An isoleucine on a β-strand, beside a helix rich in glycine and alanine, marks the site considered here. It belongs to the BON domain of DR_0888, an uncharacterized protein from Deinococcus radiodurans.

The target sequence is: FGKSTADRVKDAFKANPVLAPLGLEVQESRGTVKVTGEVARQSQIGLINAVAGGINGVKNIDVSGVTVLQ

The binder is a 120-residue nanobody, which starts as: EVQLVESGGGVVQPGGSLRLSCAASGFIKSVIAMYWYRQAAGIERELIARILEGGGTQYVDSVKGRFTISRDNSENTMYLQMNSLRAEDTGLYYCAKSVPISLNFGKIIWGQGTLVTVSS

In silico complex, binder last:
């Protein structure tokens, strides 16, 4: 059983020092990756996009489920 | 629709250099990240370099110190400078960009690839 696209995205988040502590949840369907969870700064949403976009099979990234904590 | 076009591939001897370019067919107002991948025959495409909107770069270990990702001030063109090329660097090189299409939604745009052959 090979790793799913969602698992590979989650592994990439864990390998990133900024994203690893955030415990972000990842779902994938038909090339669309949905990320849910909380970040400390708006710039971290850009980083989520950048890291997820580097994974083979990802066509779109949906971050509507990510909230910036104050 | 924006499309990416790579250029600069070719045949080079071990130890040589090439510079790859990635140009968009239209203007992209905002780019989250840009990427270079390579694919050798019979293996899965691998990410080799990434550059963020703010200029931060990341490389896989096998190319660190030899390859440099960059972009011009106009943000239309991304480059991969490849130095000290080895036979193992032979493959098809793709560029890709992550762009926002709405407040909460990003899209990945891929190029078609440019062939690099390092032959001795």

Residues are numbered sequentially along each chain, not by an antibody scheme. Every structure and every effect on binding here is a computed estimate, plausible but never measured. Each step mutates the parent sequence, meaning the best design so far.

Predicted affinity after Phe105Thr, in CDR3, stands below that of the parent sequence. An aromatic ring gives way to a small polar side chain. Neither version has a reliable placement on the target, so no particular contact can be blamed.

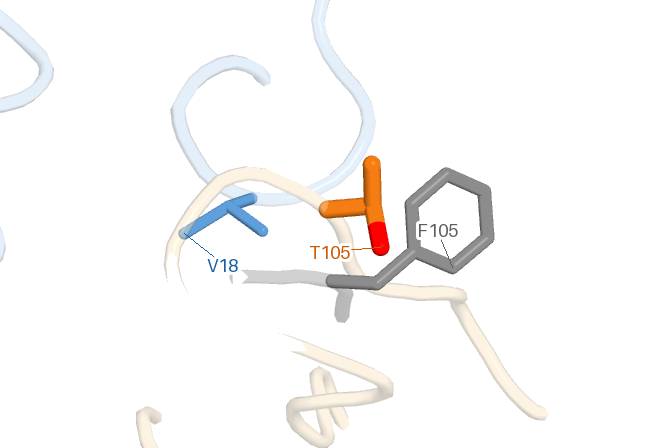
Phe105Thr near target Val18, with the old binder laid onto the new pose; in close-ups the old side chain is gray, the new one orange and target residues blue. In every panel, a dashed line is a polar contact in that particular model; the discussion ignores those that don't recur across predictions.

The Ile32Val variant, in CDR1, is expected to bind worse and is dropped. Valine keeps the β-branch but is one carbon smaller. With both poses uncertain, contacts cannot explain the loss.

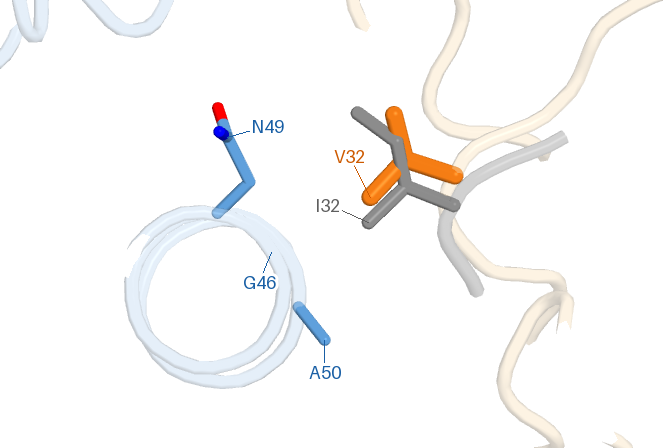
Ile32Val with target Gly46, Asn49 and Ala50.

For Ile108Tyr, in CDR3, the predicted effect on binding is unfavorable. A branched aliphatic group becomes a larger ring with a hydroxyl, and the binder's position remains unsettled. Ile108 stays.

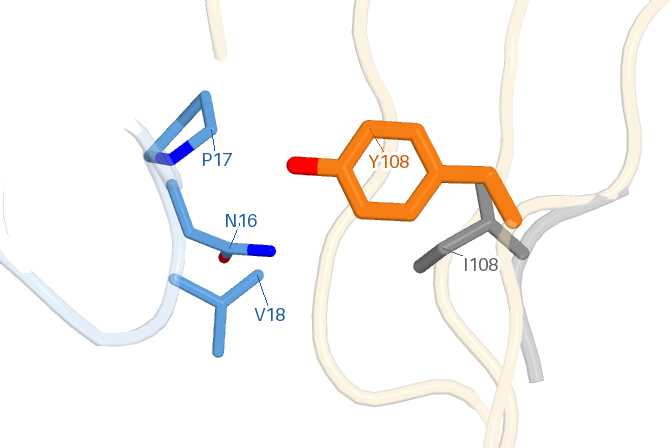
Ile108Tyr with target Asn16, Pro17 and Val18, the old binder laid onto the new pose.

When Phe105Leu is applied, modelled binding weakens. Leucine, unlike threonine, is strongly hydrophobic, yet both fall short of phenylalanine. The ring's size or flatness may matter, though no trustworthy pose confirms this.

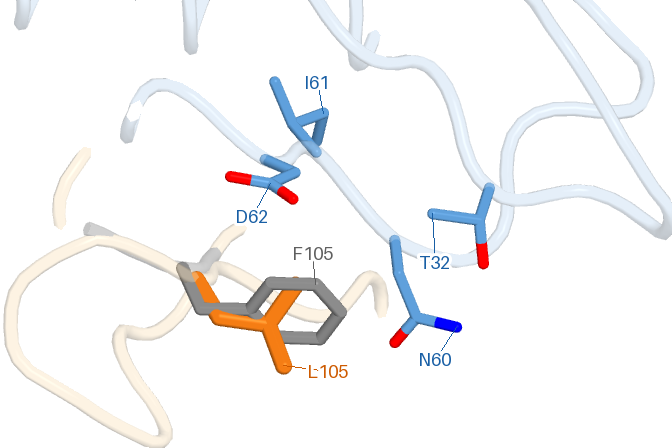
Phe105Leu with target Thr32, Asn60, Ile61 and Asp62.

Computed affinity after Tyr35Lys, in CDR1, falls below the parent's. A flexible, charged chain replaces a rigid aromatic one, and without a dependable pose the cause stays open.

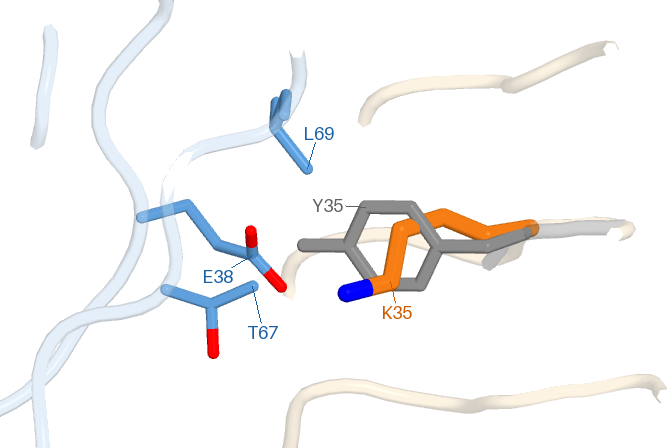
Tyr35Lys with target Glu38, Thr67 and Leu69, the old binder laid onto the new pose.

The Ala33Val variant, also in CDR1, is predicted to bind worse and is set aside. Its two extra methyl groups might crowd this position, but the placement is too uncertain to tell.

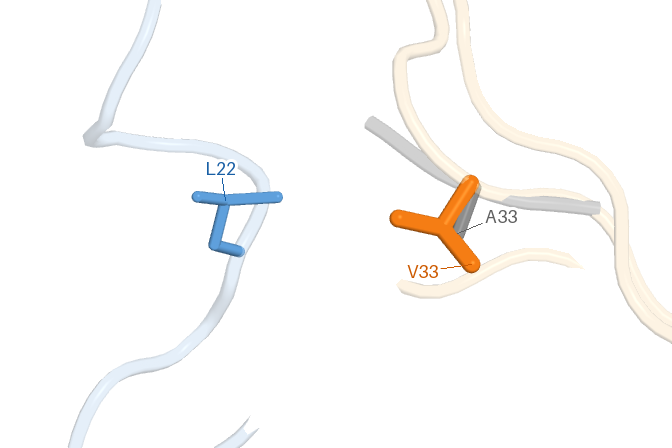
Ala33Val with target Leu22, the old binder laid onto the new pose.

For Ala33Trp, the computed verdict on binding is unfavorable. The largest side chain also loses to alanine, again with no reliable contacts to interpret.

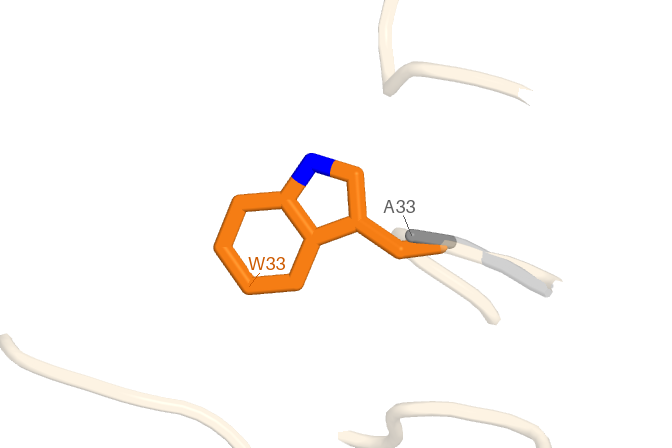
Ala33Trp, the old binder laid onto the new pose, with no target residue close enough to draw.

When Asn104Tyr is applied in CDR3, binding is expected to persist about unchanged. The added ring does not settle the pose, and the parent keeps its asparagine.

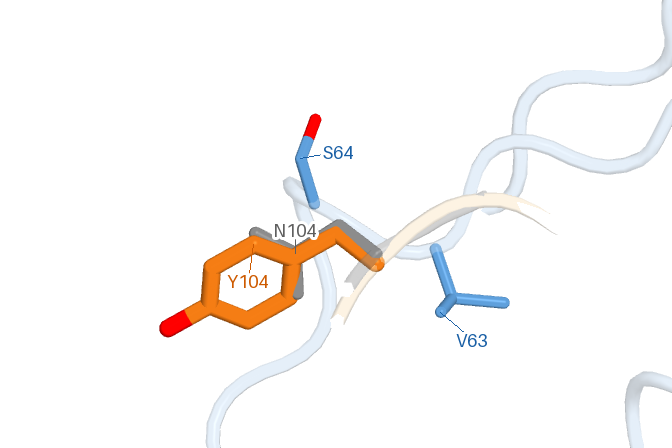
Asn104Tyr with target Val63 and Ser64.

Predicted affinity after Ala33Gln is lower than the parent's, and the pose remains doubtful. Branched, aromatic and polar replacements have now all lost to alanine, which suggests that position 33 needs to be small.

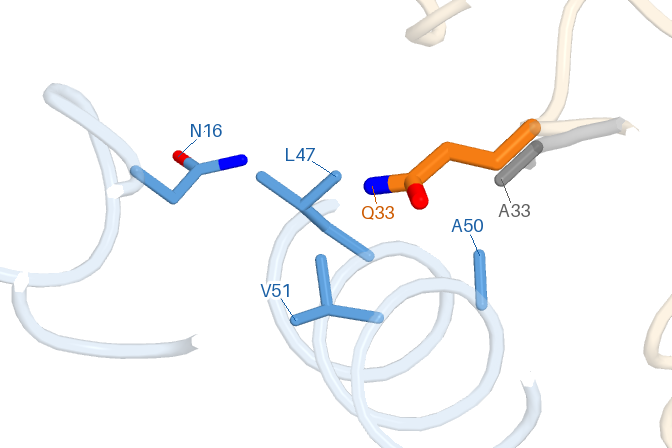
Ala33Gln with target Asn16, Leu47, Ala50 and Val51, the old binder laid onto the new pose.

The Lys107Arg variant, in CDR3, is predicted to bind better and becomes the parent sequence. The lysine version has no reliable placement, whereas this one does, with Arg107 hydrogen-bonding to target Asn60. Both residues are positive, so the gain probably comes from geometry: arginine's flat guanidinium group reaches farther and offers more hydrogen-bond donors.

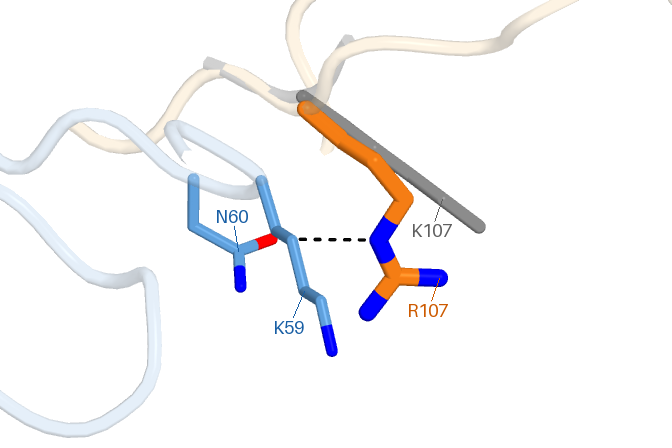
Lys107Arg with target Lys59 and Asn60.

For Tyr35Leu, the predicted effect on binding is strongly unfavorable. In the parent, Tyr35 lies against Ala50, Gly53 and Gly54 of the target helix and hydrogen-bonds to the Ala50 backbone. With leucine, the complex loses its well-defined pose. Such small target residues leave the helix backbone exposed, which likely suits a flat ring tipped with a hydroxyl. Neither leucine nor the earlier lysine offers that combination.

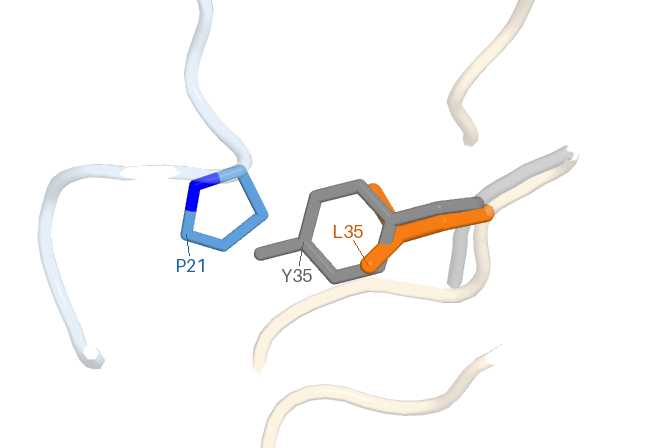
Tyr35Leu with target Pro21, the old binder laid onto the new pose.

When Gly106Gln is applied in CDR3, modelled binding strengthens, and the mutation joins Lys107Arg in the parent sequence. Gly106 makes a backbone-to-backbone hydrogen bond with target Ile61. Glutamine preserves it and adds side-chain packing against target Asn49 and Ile61, spanning helix and strand. Binder Ile108 loses its contact with Ile61, but the new packing apparently outweighs that cost.

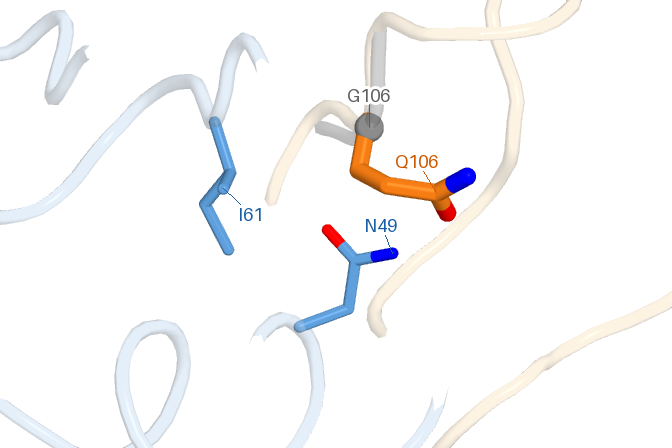
Gly106Gln with target Asn49 and Ile61.

Computed affinity after Ile32Val, tried again on this parent, stands about level, so isoleucine stays. Ile32 rests against target Asn49, whereas valine only grazes target Gly46, Asn49 and Ala50. Elsewhere, binder Glu44 gains contact with target Asn56, perhaps offsetting the looser fit. The same mutation was unfavorable in the starting design, so its effect seems to depend on the surrounding sequence.

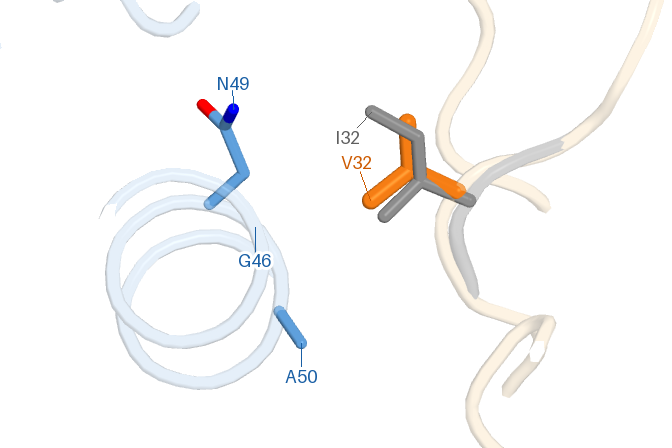
Ile32Val with target Gly46, Asn49 and Ala50.

The Asn104Tyr variant, also revisited, is expected to bind worse and is dropped. Either residue touches target Val63 and Ser64 and forms a main-chain hydrogen bond with Val63, so the differences lie elsewhere. Binder Tyr35 and Glu44 gain hydrogen bonds to the backbones of target Asn49 and Phe1, respectively, and binder Arg45 gains packing against target Asn56. Binder Phe105, however, loses contact with target Thr32 and Asn60. That loss may outweigh the gains, and may have mattered less earlier, when there was no settled pose to disturb.

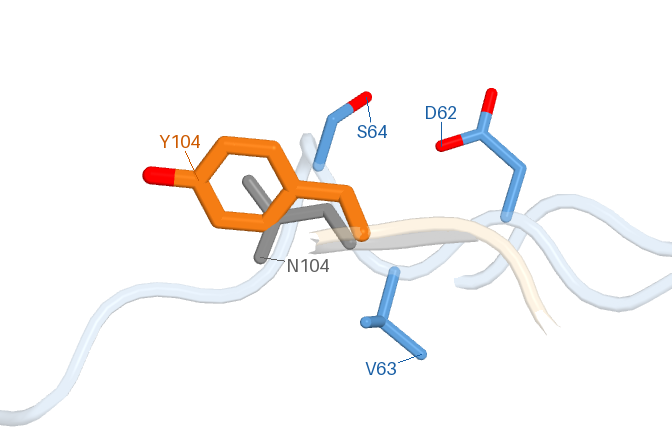
Asn104Tyr with target Asp62, Val63 and Ser64.

For Ser98Leu, in CDR3, the predicted effect on binding is strongly favorable, and the mutation is kept. Serine makes no consistent contact with the target, while leucine reaches target Asn49 and Ile61, the residues that binder Gln106 also touches. The larger, nonpolar side chain plausibly fills empty space between helix and strand and shields Ile61 from water.

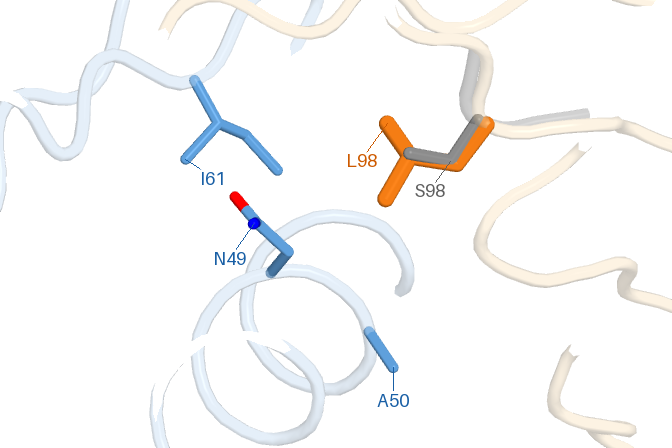
Ser98Leu with target Asn49, Ala50 and Ile61.

The best design overall carries Ser98Leu, Gly106Gln and Lys107Arg. It is predicted to bind far better than the start, with moderate confidence in the modelled interface.

Its sequence is: EVQLVESGGGVVQPGGSLRLSCAASGFIKSVIAMYWYRQAAGIERELIARILEGGGTQYVDSVKGRFTISRDNSENTMYLQMNSLRAEDTGLYYCAKLVPISLNFQRIIWGQGTLVTVSS

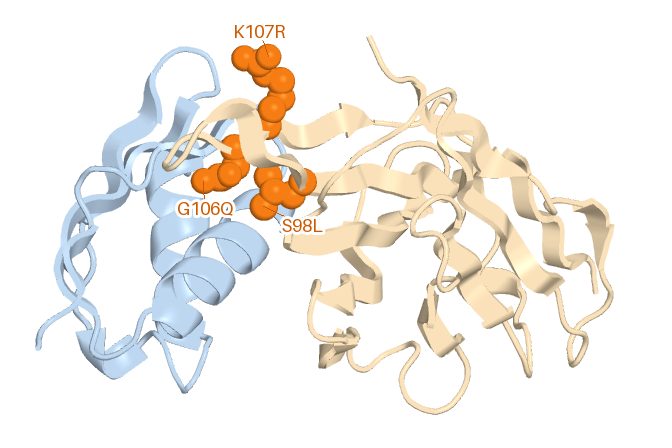
The whole final complex, with the target pale blue, the binder pale orange and side chains that differ from the start as orange spheres.

The predictions favor a binder whose CDR3 runs along the target strand, with the backbones of binder residues 104, 106 and 108 hydrogen-bonded to those of target Val63, Ile61 and Lys59. On that frame, they favor a hydrophobic leucine at 98 and a glutamine at 106, both long enough to reach target Asn49 and Ile61. Position 107 does better with arginine, bonding to target Asn60, and position 105 with an aromatic ring across target Thr32, Asn60 and Asp62.

Against the helix, they favor a small residue at binder position 33, facing target Ala50, and tyrosine at 35, covering target Ala50, Gly53 and Gly54. The binder's framework also takes part, though no step tests it: Tyr37 hydrogen-bonds to the backbones of those glycines, and Glu44 and Arg45 bond to target Asn56.

The changes to avoid in the binder, by these predictions, are enlarging Ala33, removing the ring at 35 or 105, and placing tyrosine at 108. Shortening Ile32 or placing tyrosine at 104 is neutral at best.